The starting design is a 125-residue nanobody directed against a cyclic nucleotide-binding domain-containing protein from Chloroflexota. All structures and binding effects described here, however plausible, are computed rather than measured.

Target sequence: MVEMMQQLEFTGGLPPHELDKLAAIASEVQFKSGEVIFREGDLGNRVYLIVEGQVALERHVPGRGRAVILTIGPGEICGWSALFSGQWKTSDARAVGPVRTIAIVAQNLLAACEADHDLGYLIMQRVATVIAGRLKSTRLQLLDIFASEPQLARKDA

Starting nanobody: QVQLVESGGGLVQAGGSLRLACIASGRTSIIKRMAWFRQAPGKEREFVAAINWKRGLAYYGESVKGRFTISRDNAKNTVYLQMNRLKPEDTAVYFCAAAGLLYTSAADPNQYDFWGQGTQVTVSS

The predicted pose of the binder on its target:
């Protein structure tokens, strides 16, 4: 477990004693190609670090059906909304091909962070950075859509 | 303010090797990750490889895994891409990129704030 975490950017820079604490609450979970990891609205309690493979985050988009919002790969985290909204997932997650993950129960991660504020700072800084990066990517994707179809957005063409 | 300059591109026969270099200058202390992307004519920019600047952890695109190796020399502010067993499909302009943030997708070009001008790699059959 620890060696696997050391190979992931999200966890690999943690001090050894903090990494040991994460490894003690983590388990390896695999998904087959096409398998749904979680669905929007599910009572889910786990966060997932991608070790190998690709995961598609999907939502229903009115007028367009089901769309892939973002594809995530090795070293990235999904399901992190469980840390903030409690137990609700905000999107579907589907394995694009075979996927290996490290799964951590969100309550156990929060408890570890509360018991060790140095760990808590390091974890929450990383989570905040992930959120900031996803916001940036979403904003750029939105701007690209408007640049492609400005007249359709106004309905006065 | 980071400037990136690529070198080492050229023409090579299939099965051959090339070594690309990218030298960073300016405010290089803000660099947390460096990467290589490539773009063939009429195609979207494709992730090739990335390296964590401090720890040296490397990530690879599926099409190059096992054939390409990314490395860095922190003292020279330089990242390298060793490309072995080159195929005609590897023909592209190769871009060096740098990011000031970690923990985001290494393969997402929107996560990189600084880009080089690119160097052409042509692999003949």
């Amino acid at each position: 477990m620890v060696e696997m975490m050391q190979q992931l950017e999200f966890t690999g820079g943690l001090p050894p004693h903090e990494l040991d604490k994460l490894a003690a609450i983590a388990s390896e979970v695999q998904f087959k190609s096409g398998e749904v990891i979680f669905r929007e609205g599910d009572l889910g309690n786990r966060v997932y670090l991608i070790v190998e493979g690709q995961v598609a985050l999907e939502r229903h988009v009115p007028g367009r059906g089901r769309a892939v919002i973002l594809t995530i790969g090795p070293g990235e985290i999904c399901g992190w909304s469980a840390l903030f909204s409690g137990q609700w997932k905000t999107s579907d997650a589907r394995a694009v091909g075979p996927v290996r993950t490290i799964a951590i129960v969100a309550q156990n991660l929060l408890a570890a962070c509360e018991a060790d504020h140095d760990l808590g700072y390091l974890i929450m800084q990383r989570v905040a950075t992930v959120i900031a990066g996803r916001l940036k990517s979403t904003r750029l994707q939105l701007l690209d859509i408007f640049a492609s179809e400005p007249q359709l957005a106004r309905k006065d063409a | 303010q980071v400037q990136l300059v690529e070198s080492g591109g050229g023409l090579v026969q299939a099965g051959g090797s090339l070594r690309l270099a990218c030298i960073a200058s300016g405010r290089t202390s803000i660099i947390k990750r460096m990467a290589w992307f490539r773009q063939a004519p009429g195609k979207e920019r494709e992730f090739v490889a990335a390296i964590n600047w401090k720890r040296g952890l490397a990530y690879y695109g599926e099409s190059v895994k096992g054939r390409f190796t990314i490395s860095r020399d922190n003292a020279k502010n330089t990242v390298y891409l060793q490309m072995n067993r080159l195929k005609p499909e590897d023909t592209a302009v190769y871009f060096c990129a740098a990011a000031g943030l970690l923990y985001t997708s290494a393969a997402d070009p929107n996560q990189y704030d600084f880009w080089g001008q690119g160097t052409q790699v042509t692999v003949s059959s």

Numbering runs sequentially along each chain, not by an antibody scheme. The binder's CDR1 and CDR2 gather around the target loop containing Glu9 and Gly12. Its CDR3 touches that loop too, reaches target Glu76 on a strand, and follows a helical stretch of the target from Arg126 to Leu140. This design serves as the current lead until a variant betters it.

The first trial changes tyrosine 103 to phenylalanine, in CDR3. In the prediction, the mutant looks like a wash, and the lead stands. Both rings pack against target Glu9, Phe10, Arg126 and Thr129. Phenylalanine gives up a side-chain hydrogen bond to Arg126 and a backbone one to Glu9, which suggests that the packing matters more than either bond.

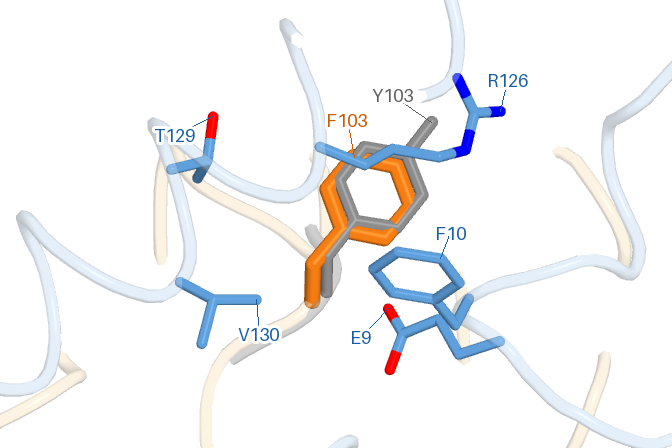
Tyrosine 103 to phenylalanine beside target Glu9, Phe10, Arg126 and Thr129, with the old side chain gray, the new one orange and target residues blue. These views use one predicted model apiece and draw its polar contacts as dashes; the description keeps to bonds found in a majority of the models.

If aspartate 108 were changed to tyrosine, also in CDR3, predicted binding would be severely compromised. The aspartate hydrogen-bonds to target Ser137, whereas the variant cannot be placed reliably on the target at all. A bulky ring may not fit where the short carboxylate sits, and the swap is discarded.

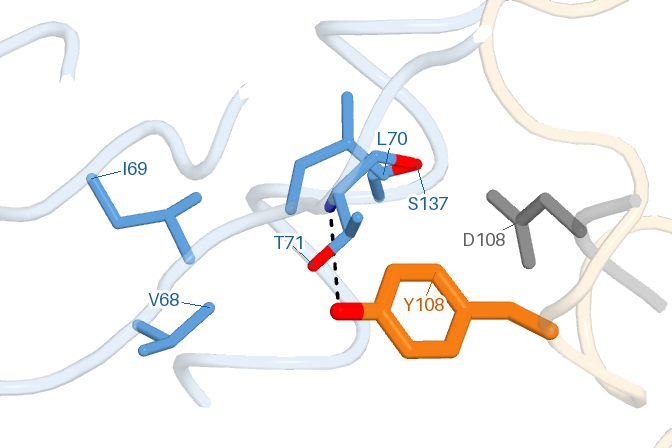
Aspartate 108 to tyrosine, near target Leu70, Thr71 and Ser137.

With tyrosine 103 changed to lysine, predicted binding worsens sharply, and again no dependable complex emerges. A flexible chain replaces the flat ring that lay against target Phe10 and Thr129, and its positive charge could be unwelcome near target Arg126. Tyrosine stays.

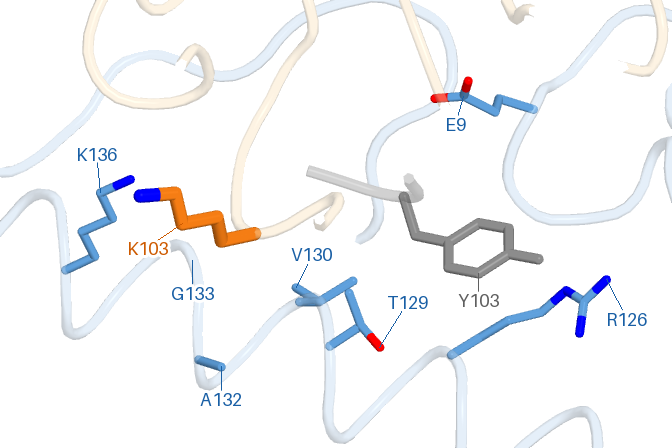
Tyrosine 103 to lysine, laid onto the earlier pose among target Glu9, Arg126, Thr129 and Lys136.

The next trial takes alanine 107 to serine, in CDR3. As modelled, this mutant looks no better or worse, and it is not kept. Alanine has no lasting contact with the target, while the serine hydroxyl reaches the backbone of target Thr71. That bond may only replace one the hydroxyl would otherwise make with water.

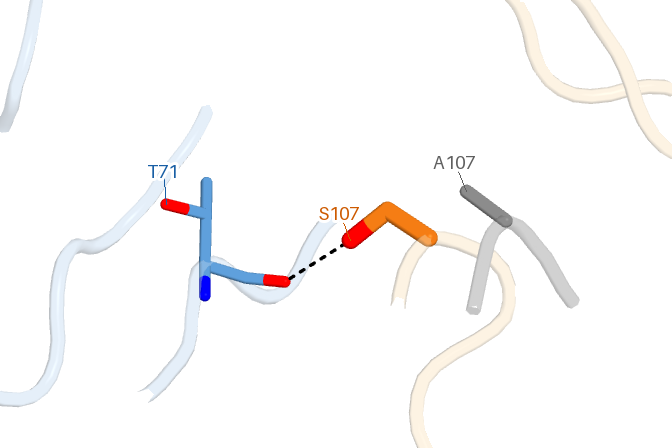
Alanine 107 to serine, next to target Thr71.

Changing arginine 33 to aspartate, in CDR1, would be expected to damage binding badly. The arginine forms a salt bridge with target Glu9, and the variant finds no convincing position on the target. The likely cause is repulsion between two neighbouring carboxylates, so the lead keeps arginine.

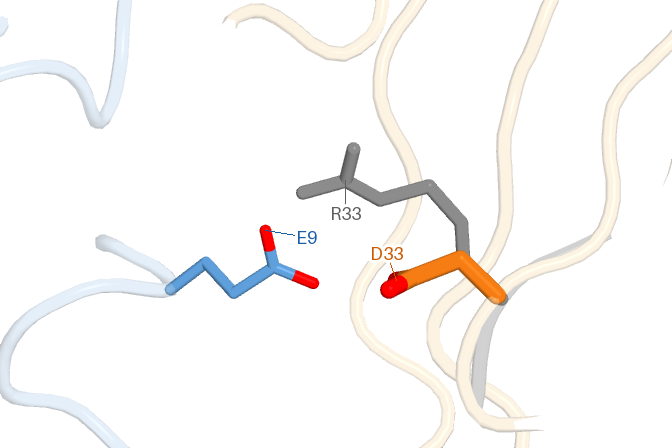
Arginine 33 to aspartate, laid onto the earlier pose beside target Glu9.

With asparagine 110 changed to tyrosine, in CDR3, predicted binding improves. Asparagine packs only against target Leu140. Tyrosine extends along the helix to cover Ser137, Leu140, Gln141 and Asp144, and hydrogen-bonds to Asp144. A broad ring with a polar tip appears to suit this partly hydrophobic, partly polar surface, and the variant becomes the current lead.

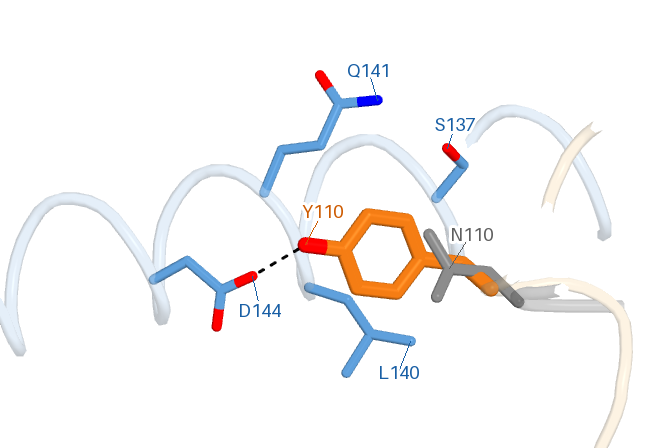
Asparagine 110 to tyrosine, with target Ser137, Leu140, Gln141 and Asp144.

The following trial pairs arginine 55 to lysine, in CDR2, with aspartate 113 to asparagine, in CDR3. The double mutant looks like a large step backward in the prediction and is dropped. Arginine hydrogen-bonds to the backbone of target Gln6 and Gly12 and packs on Gly12, but lysine retains only the Gly12 bond. Neutral asparagine loses the salt bridge to target Lys136. Binder Tyr60 and Ser105 gain contacts, while Arg33, Leu57 and Tyr103 lose some around target Gln7 and Glu9. The cost cannot be assigned to either swap alone.

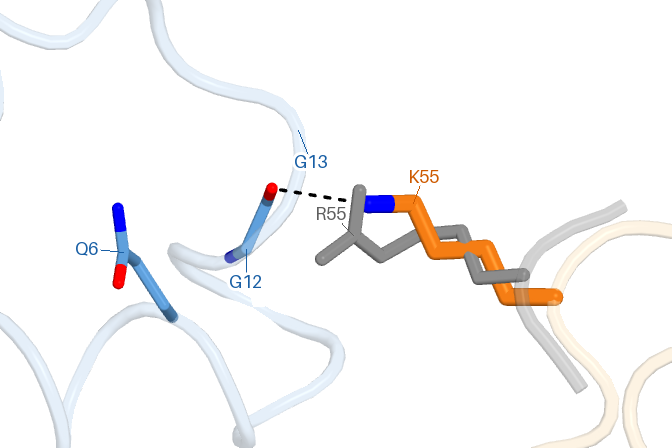
Arginine 55 to lysine, near target Gln6, Gly12 and Gly13.

If alanine 106 were changed to arginine, in CDR3, modelled binding would be improved. Alanine only grazes target Glu76. Arginine packs against that residue, forms a salt bridge and a backbone hydrogen bond with it, and also bonds to the backbone of target Pro74. Its length and charge seem to outweigh the loss of binder Leu102's packing on target Glu9. The swap joins Tyr110 in the current lead.

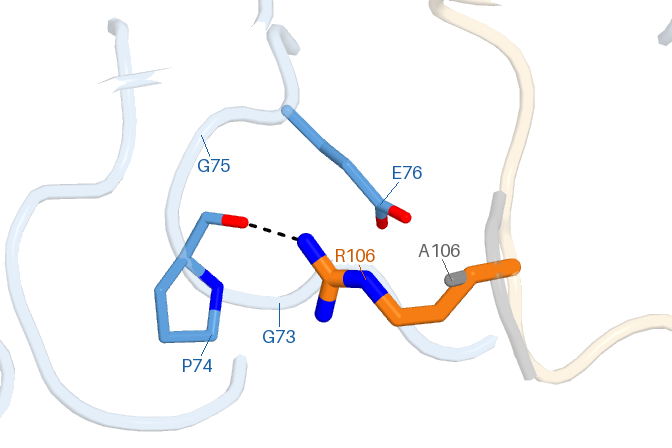
Alanine 106 to arginine, beside target Pro74 and Glu76.

With the new arginine 106 changed to leucine, predicted binding worsens. The salt bridge and hydrogen bonds disappear, leaving only glancing contact with target Glu9, Pro74 and Glu76, and neighbouring contacts around Glu9 reshuffle. Hydrophobic bulk seems a poor substitute for a charged hydrogen-bond donor here, and arginine remains.

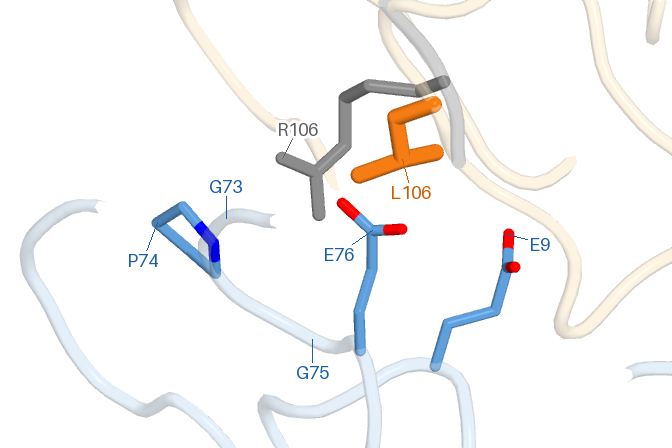
Arginine 106 to leucine, near target Glu9, Pro74 and Glu76.

Another trial changes tyrosine 103 to threonine. The computed result looks like a major setback, and the lead is unchanged. In place of the ring's packing and its bond to target Arg126, threonine merely brushes target Glu9, Thr129 and Gly133. Binder Leu101 also loses its hold on Thr129, although Ser105 gains a backbone bond to target Glu76. Threonine is probably too short to fill the site.

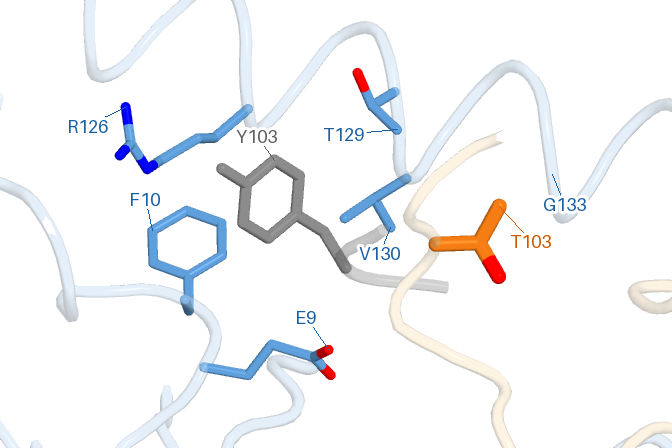
Tyrosine 103 to threonine, among target Glu9, Phe10, Arg126, Thr129 and Gly133.

Changing threonine 104 to valine together with tyrosine 110 to leucine, both in CDR3, would be expected to weaken binding, so neither is kept. Valine packs on target Thr129 as threonine does. Leucine still covers target Ser137 and Leu140 but no longer reaches Gln141 or Asp144. It gains a backbone bond to target Lys136, and binder Gln111 gains a bond to Ser137. The shorter reach at 110 is a plausible cause, though the swaps are not tested separately.

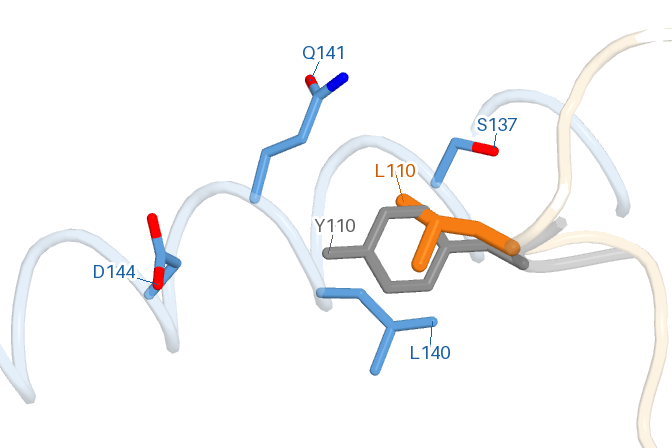
Tyrosine 110 to leucine, with target Ser137, Leu140, Gln141 and Asp144.

With tyrosine 103 changed to serine, predicted binding falls steeply, and the swap is rejected. Serine makes only faint contact with target Thr129 and Val130, while binder Arg55, Leu57 and Tyr59 lose contacts with the target's Glu9 loop. Since phenylalanine is tolerated but lysine, threonine and serine are not, the aromatic ring appears to be the important feature, perhaps steadying the neighbouring interface too.

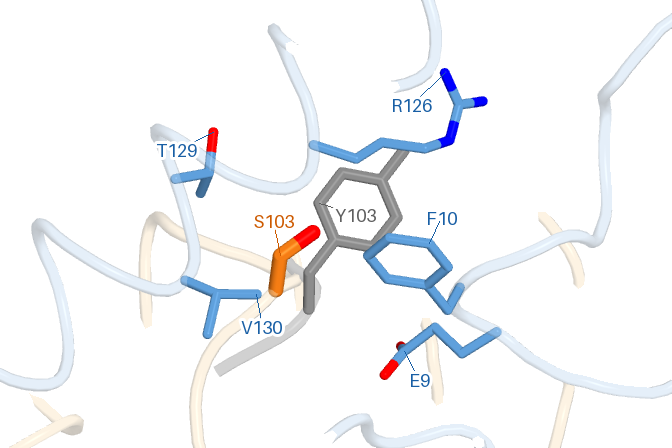
Tyrosine 103 to serine, among target Glu9, Phe10, Arg126, Thr129 and Val130.

The next swap is threonine 104 to aspartate. As modelled, the mutant looks like a step backward and is set aside. The residue trades packing on target Thr129 for packing on Val130, plus a salt bridge to Arg134 and a hydrogen bond to its backbone. These contacts do not explain the decline, though stripping water from a carboxylate may cost more than they repay.

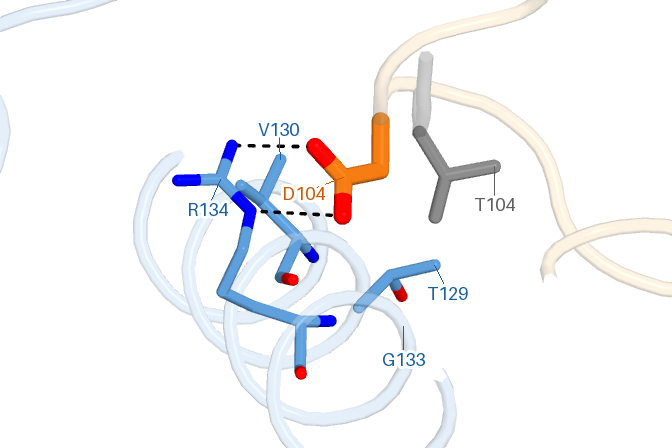
Threonine 104 to aspartate, near target Thr129, Val130 and Arg134.

If asparagine 52 were changed to serine, in CDR2, predicted binding would be essentially untouched. Either side chain hydrogen-bonds to target Glu9, and with serine, binder Leu102 packs against Glu9 again. The amide seems dispensable, but the swap offers no clear gain and is not adopted.

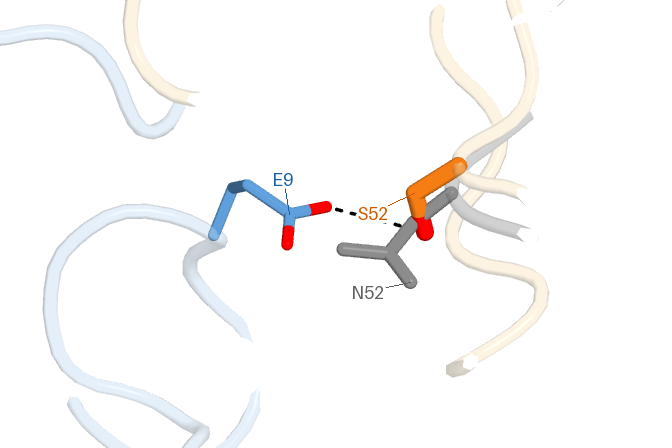
Asparagine 52 to serine, beside target Glu9.

With asparagine 52 changed to glycine and alanine 107 to tyrosine, predicted binding improves. Glycine gives up the hydrogen bond to target Glu9, and binder Arg33 loses its salt bridge there, while Leu102 regains packing on Glu9 and Tyr59 bonds to the backbone of target Gln7. Where alanine made no steady contact, tyrosine lies against target Gln54, Thr71 and Gly73. This added surface is an attractive explanation, but neither swap is isolated. Both pass into the current lead.

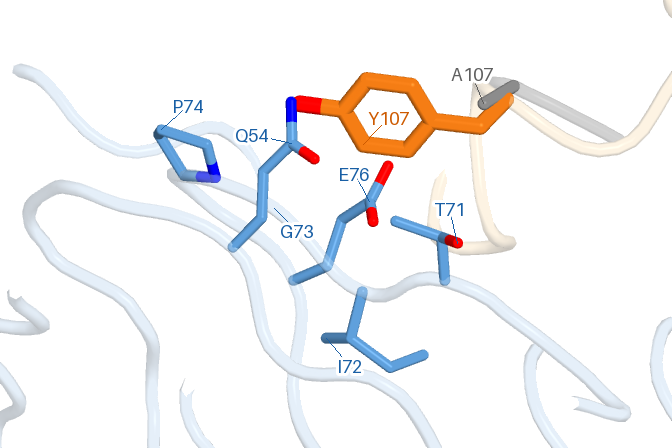
Alanine 107 to tyrosine, near target Gln54, Thr71 and Gly73.

A further trial combines arginine 106 to glutamine with glutamine 111 to proline, both in CDR3. In the prediction, this mutant looks like a long step backward, and it is discarded. Glutamine at 106 preserves the hydrogen bonds to target Pro74 and Glu76 but loses the salt bridge and packing. Proline loses both the hydrogen bond and the packing at target Gly133, scarcely reaching Lys136 and Ser137. Binder Thr104 also shifts from target Thr129 to Gly133. Lost charge, a constrained loop or both could be responsible.

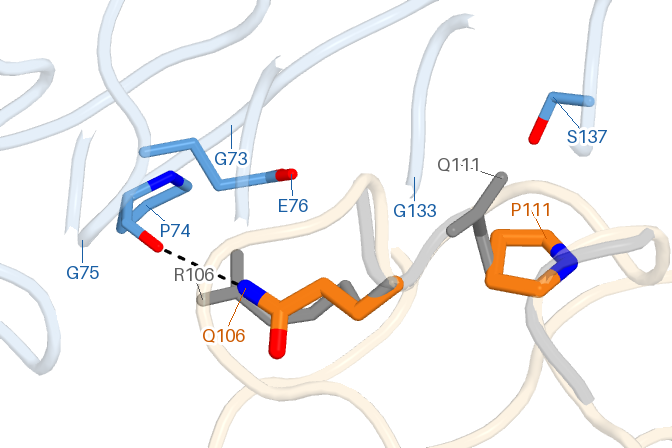
Arginine 106 to glutamine and glutamine 111 to proline, with target Pro74, Glu76, Gly133 and Ser137.

The best design overall therefore carries asparagine 52 to glycine, alanine 106 to arginine, alanine 107 to tyrosine and asparagine 110 to tyrosine. It is predicted to bind far better than the starting design, and its interface is modelled with confidence.

Final nanobody: QVQLVESGGGLVQAGGSLRLACIASGRTSIIKRMAWFRQAPGKEREFVAAIGWKRGLAYYGESVKGRFTISRDNAKNTVYLQMNRLKPEDTAVYFCAAAGLLYTSRYDPYQYDFWGQGTQVTVSS

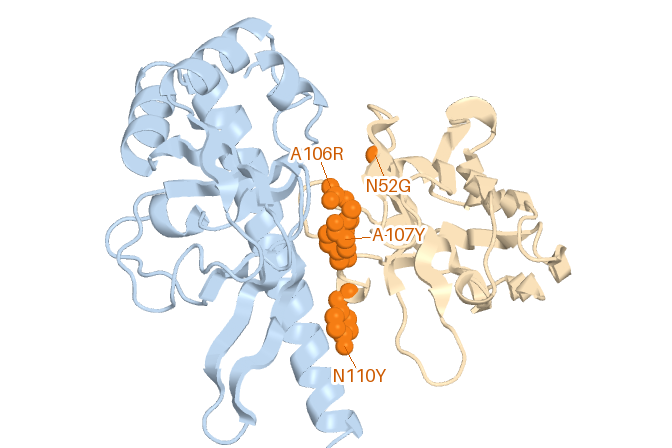
The final complex, with the target pale blue, the binder pale orange and the side chains that differ from the start as orange spheres.

Against this target, the predictions favor an interface carried largely by CDR3. Binder position 103 needs an aromatic ring against target Glu9, Phe10, Arg126 and Thr129, with the hydroxyl optional. Position 106 does best with a long, positive side chain facing target Glu76, and position 110 with a tyrosine that reaches from target Leu140 to Asp144. Tyrosine at 107 with glycine at 52 is favored as a pair. Binder Arg55, Gln111 and Asp113, which engage target Gly12, Gly133 and Lys136, are prudent to keep, although the evidence comes only from paired swaps.

The predictions argue against small or positively charged residues at 103, leucine at 106, a bulky ring in place of Asp108, and aspartate at 33 or 104. At 33, avoiding a negative charge beside target Glu9 seems more important than preserving the salt bridge, which the final design does without. An added polar contact is no guarantee of progress, since each predicted gain here includes a large side chain covering more of the target.